The binder covers a surface of the target where two strands, a helix and nearby loops bring hydrophobic side chains together with charged ones. The target is a DUF7455 domain-containing protein from Actinomycetota, possibly a single domain of it, and the binder is an 88-residue minibinder. All structures and binding effects here are computed predictions, not laboratory measurements.

Target: MAQTLLASTYLGALDRCDRCGAQAYVRAVLAAGELLFCAHHGREYGEKLSRDALLVEDNSSVLRSSSGSAAA

Starting binder: SNHKKFLDSLLFIDKNGIIVMIEVYEEDGKFILIEFDNKGNYEEMEFSSFFEMIEYILNKFGKDDFKVYLEILALAKNVFKKLEELKQ

A model of the two together, with the target as the first chain:
């Protein structure tokens, strides 16, 4: 059960931001389902999602590790 | 990028169980409404007045759902407060 939930929370290349269509890294769970967001829109809606979603799963830290190669 | 100023947003579940986000912006005296949902739908609309925009939202989403209706009124209140802040 726990491993299935971890696998289901992984967002890959086929998971698209509901706002703009870019790859999704943020999942907002509501009673009726979920919204998916890219890192940009996940940050932009952060306060709203924190208040209104049942759960927010933010995997955008993977972008900082990958896209921060120049900084690292 | 085009002087677009975010005013407020509302996240709700419609009467059909679809998760809907609406966003309201102001740009050059006009109001921009963006709607999207978790089913792949996206729309952007422009209104010349605050009242026209709120009436549109109420008619589309609030007509048959009193809880959503009340949330739209709260959105209208928040947008109005933000517009007052932008007057300086």
């Amino acid at each position: 059960m726990a491993q299935t939930l971890l696998a289901s929370t992984y967002l890959g290349a086929l998971d698209r931001c509901d706002r703009c269509g870019a790859q999704a890294y943020v999942r907002a769970v509501l009673a009726a389902g979920e919204l998916l967001f890219c890192a940009h829109h996940g940050r932009e809606y952060g306060e709203k999602l924190s208040r209104d979603a049942l759960l927010v799963e933010d995997n955008s830290s993977v972008l900082r590790s990958s896209s921060g190669s120049a900084a690292a | 990028s085009n002087h677009k100023k975010f005013l407020d947003s509302l996240l709700f579940i419609d009467k059909n169980g679809i998760i809907v986000m609406i966003e309201v912006y102001e740009e050059d005296g006009k109001f921009i409404l963006i709607e999207f949902d978790n089913k792949g739908n996206y729309e952007e609309m422009e209104f010349s007045s605050f009242f026209e925009m709120i009436e549109y939202i109420l008619n589309k989403f609030g007509k048959d759902d009193f809880k959503v209706y009340l949330e739209i009124l709260a959105l209208a209140k928040n947008v109005f407060k933000k517009l007052e802040e932008l007057k300086q």

Each step makes substitutions in the working design, the best binder so far, and is compared with it.

## Step 1

How do S9->T, I13->M and Y42->A together change affinity for the target? They are predicted to lower it. Originally, binder S9 makes a backbone hydrogen bond to target K48, I13 rests against target A31 and A32, and Y42 against target R19. The variant has no reliable placement, and no single substitution can be blamed.

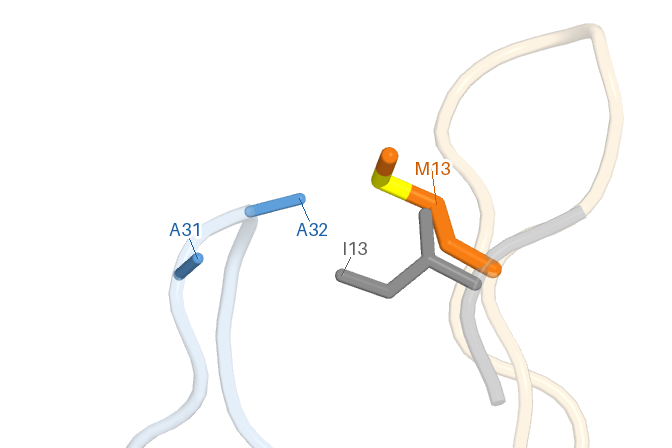
I13->M beside target A31 and A32, with the old side chain gray, the new one orange and target residues blue. Only one of the repeated predictions is pictured each time, with dashes for its possible hydrogen bonds; the text counts only contacts that most of the models share.

## Step 2

If the binder carried L11->V, I34->L and F36->I, would it bind more strongly? No, binding is predicted to weaken. Binder L11 contacts target L30 and K48, I34 contacts target R19, and F36 sits against target D18, R19, F37 and Y45. All the replacements are hydrophobic, yet the model cannot place this variant with confidence, so shape may matter too.

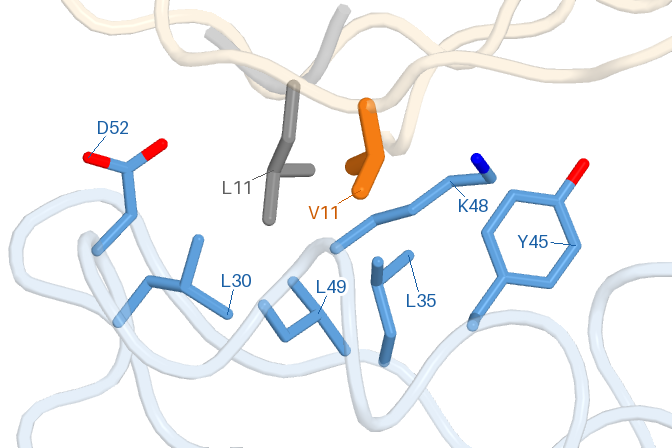
L11->V with target L30, L35, Y45, K48, L49 and D52.

## Step 3

Does S9->V make the binder bind better? Yes, predicted binding rises sharply. On the first strand, serine's backbone hydrogen bond to target K48 gives way to valine packing against target Y45 and K48. A nonpolar side chain plausibly suits the tyrosine ring and lysine's hydrocarbon stem.

Binder E71 also gains a salt bridge to K48, although it now lies near like-charged target D52, as binder E23 does near target E44. V9 joins the working design.

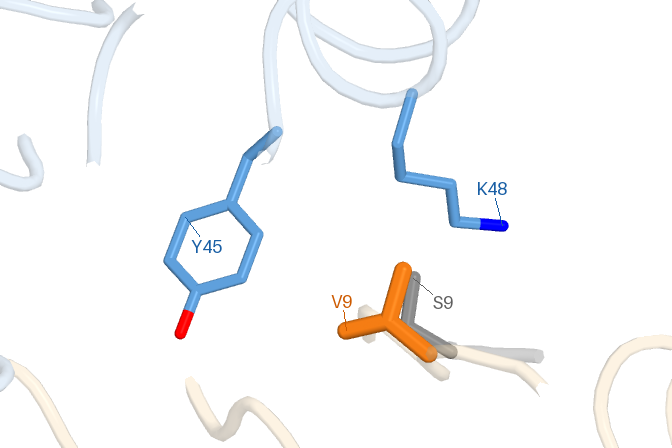
S9->V with target Y45 and K48.

## Step 4

Would you expect E23->I, D37->A and E71->S to help the binder engage? They are predicted to hinder it greatly. Binder E23 loses its salt bridge to target R19 and its hydrogen bond to target Y45, and the isoleucine meets target L35 in a different pose. Neither A37 nor S71 keeps steady contact with the target. Lost charge pairing may contribute, but the effects cannot be separated.

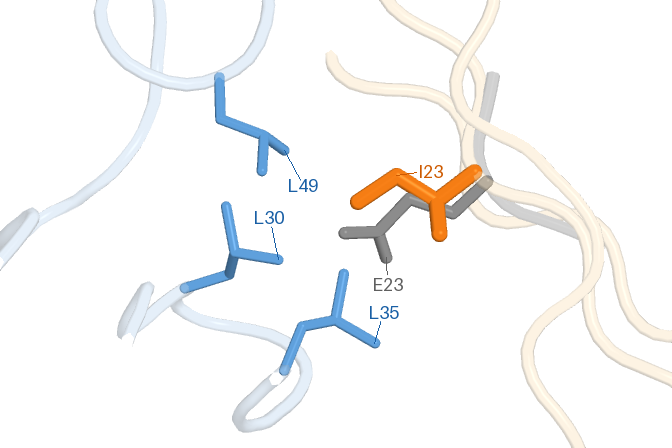
E23->I with target L30, L35 and L49, the old binder overlaid on the new pose.

## Step 5

How does D37->E change affinity? The prediction is a steep drop. Binder D37, on the third strand, only grazes target D18 and L35, yet lengthening it by one carbon leaves no dependable pose. The contacts do not explain this.

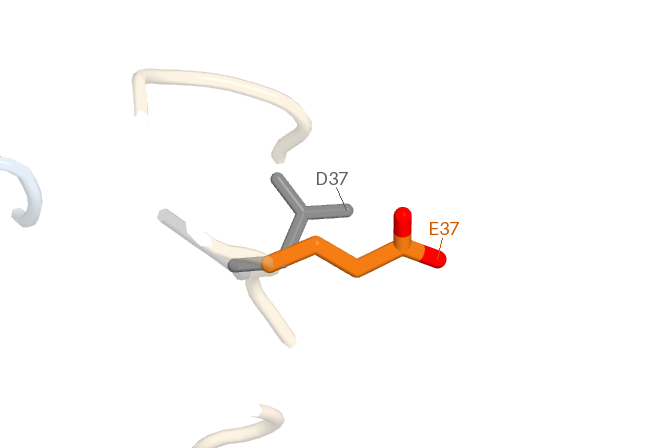
D37->E, with no target residue near enough to draw.

## Step 6

Would I19->A strengthen binding? No, the model expects it to weaken. From the second strand, binder I19 spans target L30, A32, G33, E34 and L35, whereas alanine reaches only L35. Binder I13 picks up L30, but M21 loses target L35 and E71 loses its salt bridge. This patch seems to need a larger hydrophobic side chain to cover it.

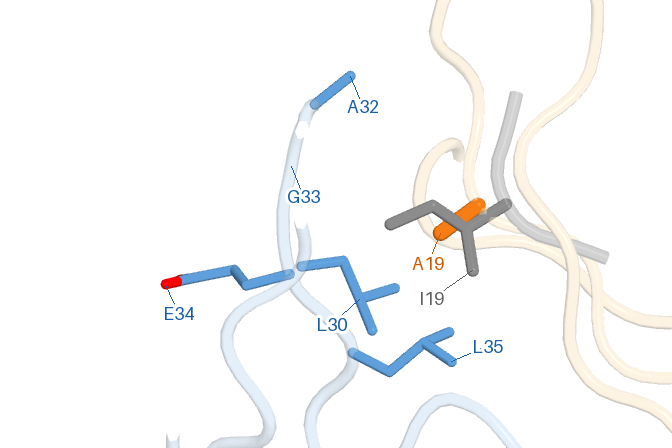
I19->A with target L30, A32, G33, E34 and L35.

## Step 7

Does E71->P improve binding? No, predicted binding is much worse. Binder E71 reaches from the second helix to pair with target K48, and the variant has no convincing pose. Proline removes that charge and may also distort the helix.

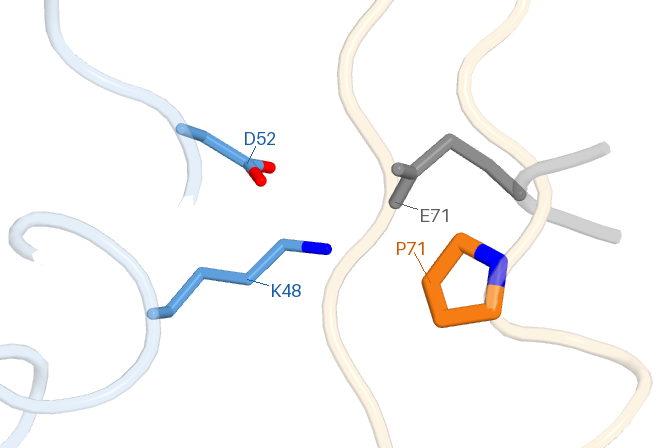
E71->P overlaid on the earlier pose, with target K48 and D52.

## Step 8

Should I13->M, E23->Q and F36->Y help engagement? They are expected to hinder it badly, and the binder's placement becomes uncertain. Binder I13 had touched target A32. Glutamine removes the charge that paired E23 with target R19, while tyrosine adds a hydroxyl to a closely packed ring. Any of these could be responsible.

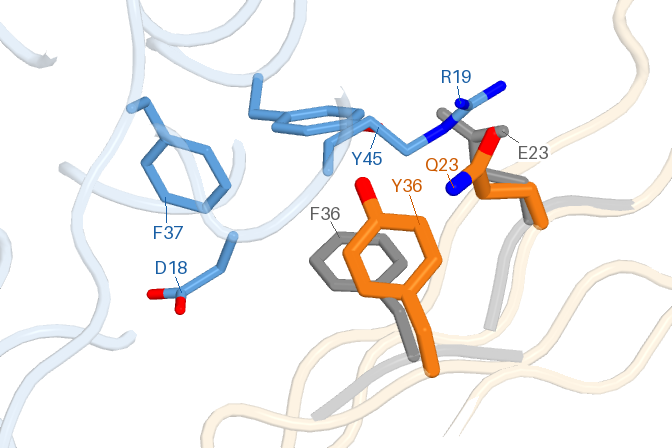
F36->Y and E23->Q overlaid on the earlier pose, with target D18, R19, F37 and Y45.

## Step 9

What does V9->N do to affinity? It probably lowers it, according to the model. Asparagine still meets target K48 but loses Y45, and binder M21 comes away from target L35 and F37. As with serine, a polar side chain appears less suited to this spot than valine.

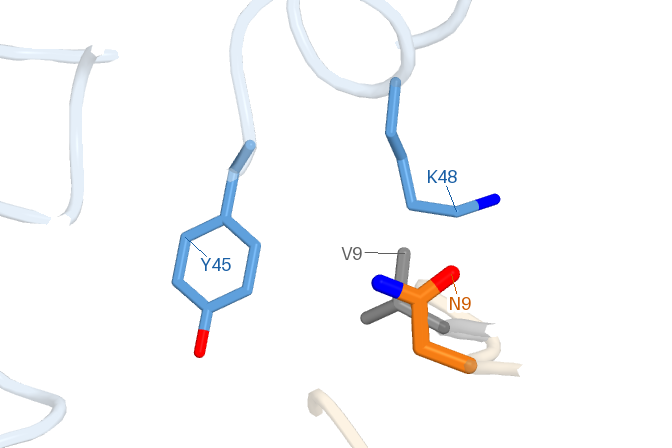
V9->N with target Y45 and K48.

## Step 10

With N38->Y, would binding get stronger? No, it is predicted to weaken greatly. Binder N38, in a loop, hydrogen-bonds to the backbone of target E34. Tyrosine loses that bond and only brushes target D18, E34 and L35, while binder I19 and L11 lose contact with target E34 and D52, respectively. The bulky ring apparently cannot replace a well-placed amide.

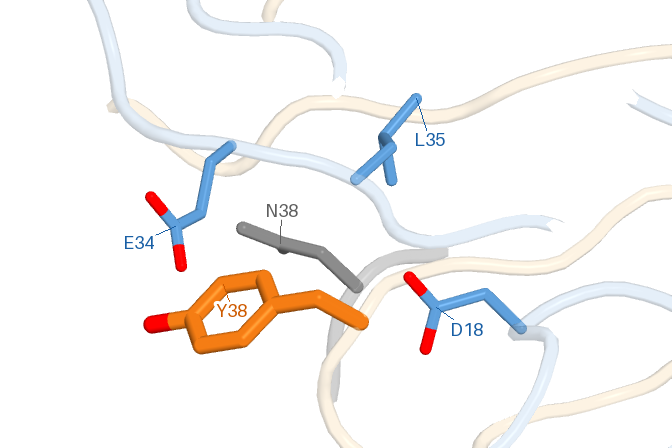
N38->Y with target D18, E34 and L35.

## Step 11

Do L10->F, I13->V and D37->E make a better binder? No, computed binding is far worse, with no trustworthy pose. Binder L10 had skimmed target K48, and I13 had rested on target A32. D37->E alone gave a similar result, so this step says little about the other two.

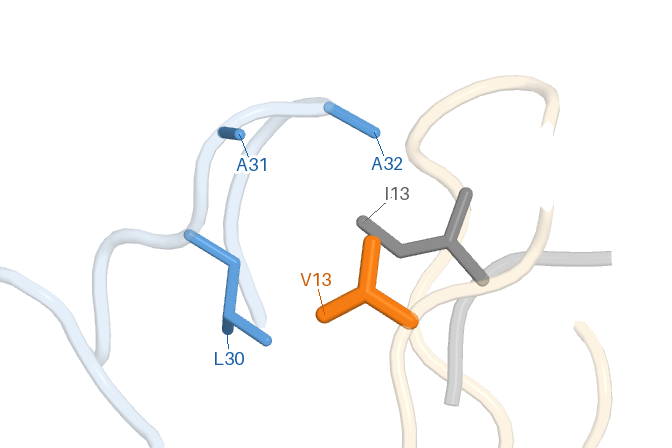
I13->V overlaid on the earlier pose, with target L30, A31 and A32.

## Step 12

Would you expect F36->L to help? It should hinder engagement severely, the model predicts. Phenylalanine contacts target D18, R19, F37 and Y45, but leucine keeps only R19. Neighboring contacts rearrange, and a new salt bridge from binder D8 to target K48 does not make up the loss. The broad ring probably fills space beside the target's aromatic residues that leucine cannot.

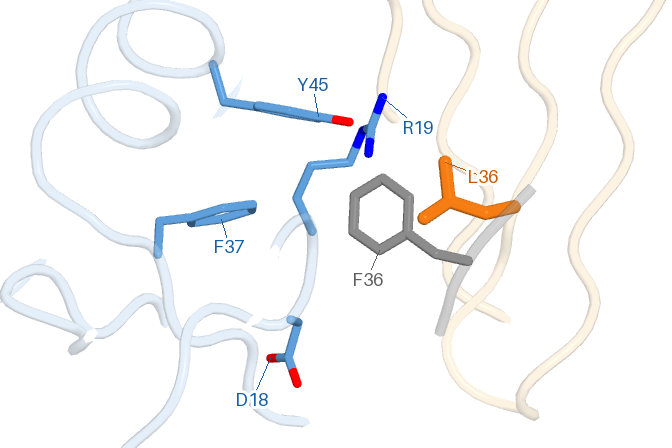
F36->L with target D18, R19, F37 and Y45.

## Step 13

How does E71->M affect affinity? Predicted affinity falls a long way. Methionine makes no lasting target contact, and binder L11 loses target D52. Since methionine suits helices, this result and the proline one together suggest that the salt bridge to target K48 matters, outweighing any repulsion from D52.

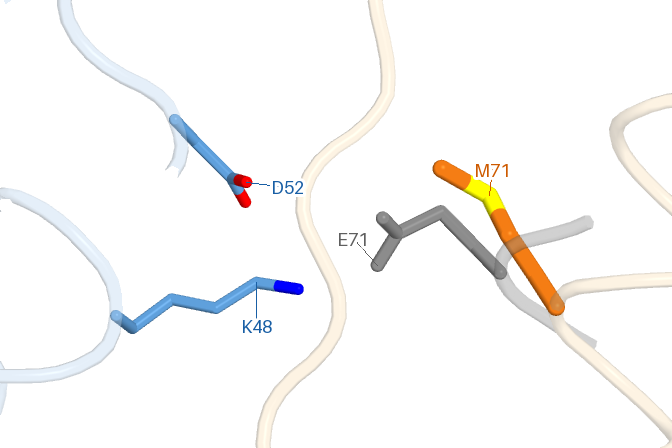
E71->M with target K48 and D52.

## Step 14

If the binder carried L11->R, would it hold more tightly? No, its predicted hold is much weaker. Binder L11 lies against target L30 and D52. Arginine could in principle pair with D52, but no reliable pose emerges. A long, charged side chain may fit poorly beside L30 and positively charged target K48.

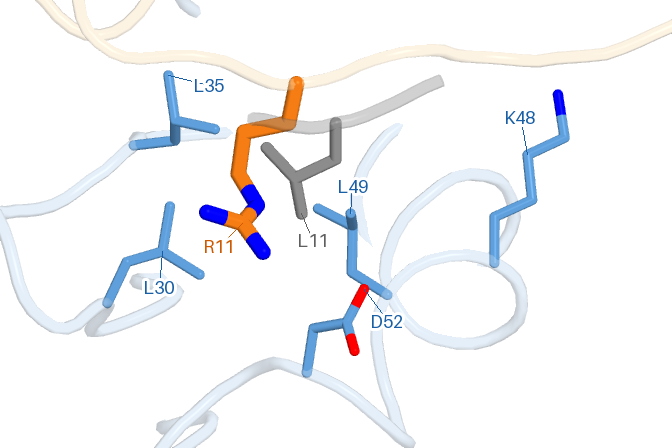
L11->R with target L30, L35, K48, L49 and D52.

## Step 15

Does L10->M improve binding? Yes, predicted binding goes up. Leucine and methionine both make only glancing contact with target K48, so the contacts offer no explanation. M10 enters the working design.

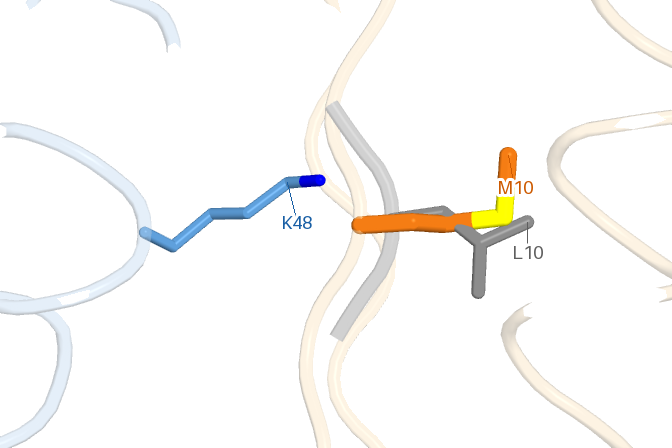
L10->M with target K48.

## Step 16

Would M10->A, E23->D and Y25->R help the binder engage? Yes, they are predicted to help. Binder A10 still only skims target K48, and the shorter D23 keeps its salt bridge to target R19 and hydrogen bond to target Y45.

Binder Y25 had grazed R19. Arginine brings a like charge near that residue but forms a salt bridge with target E44, and binder N38 adds packing on target L35. The new charge pair is a plausible contributor, though its effect is not isolated. All three substitutions are carried forward.

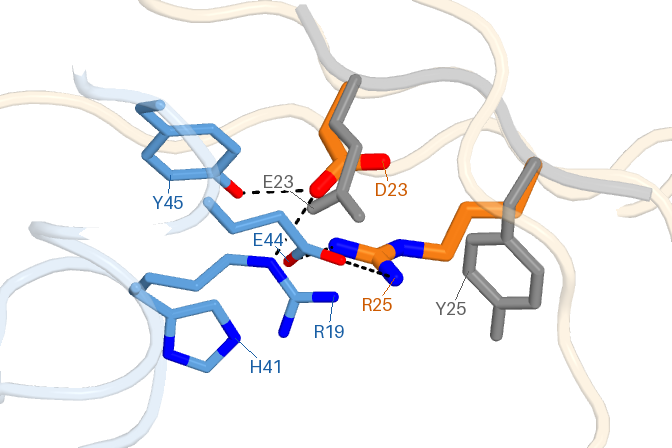
E23->D and Y25->R with target R19, H41, E44 and Y45.

## Step 17

How does M21->L change affinity? It is predicted to lower it drastically. Binder M21, on the second strand, nestles against target F37 and Y45, and the leucine variant cannot be placed reliably. Methionine's flexible, unbranched chain may fit against these rings in a way that branched leucine cannot.

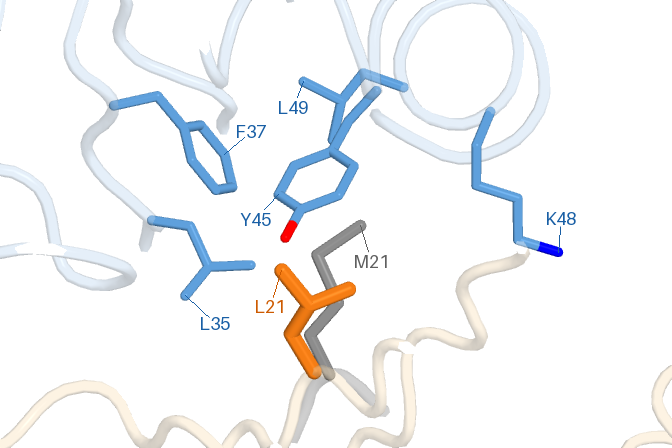
M21->L overlaid on the earlier pose, with target L35, F37, Y45, K48 and L49.

## The resulting design

The best design comes from step 16 and differs from the start by S9->V, L10->A, E23->D and Y25->R. It is predicted to bind far better than the starting binder, with a confidently modelled interface.

Final binder: SNHKKFLDVALFIDKNGIIVMIDVREEDGKFILIEFDNKGNYEEMEFSSFFEMIEYILNKFGKDDFKVYLEILALAKNVFKKLEELKQ

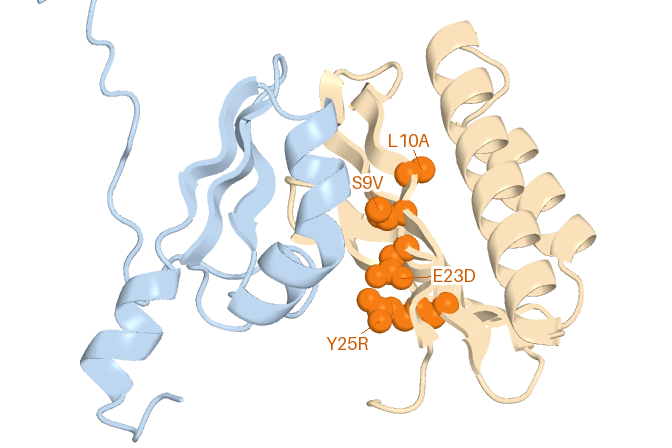
The final complex, with the target pale blue, the binder pale orange and side chains that differ from the start as orange spheres.

## What this target wants

The predictions favor a closely fitted hydrophobic face on the binder's strands. Binder V9 covers target Y45 and K48, L11 and I19 cover the patch around target L30, and flexible M21 and aromatic F36 meet target F37 and Y45.

Around that face, they favor a glutamate at binder position 71 for target K48 and an asparagine at 38 for the backbone of target E34. An acid at 23 for target R19 and Y45, and an arginine at 25 for target E44, also look useful, though each was tested only alongside other substitutions. Position 10 appears to have some freedom, accepting methionine or alanine.

The predictions argue against polar residues at binder position 9, arginine at 11, shrinking 19, a bulky ring at 38 and removing the charge at 71. Even conservative swaps need caution, since leucine at 21 or 36 and glutamate at 37 each carry a large predicted cost.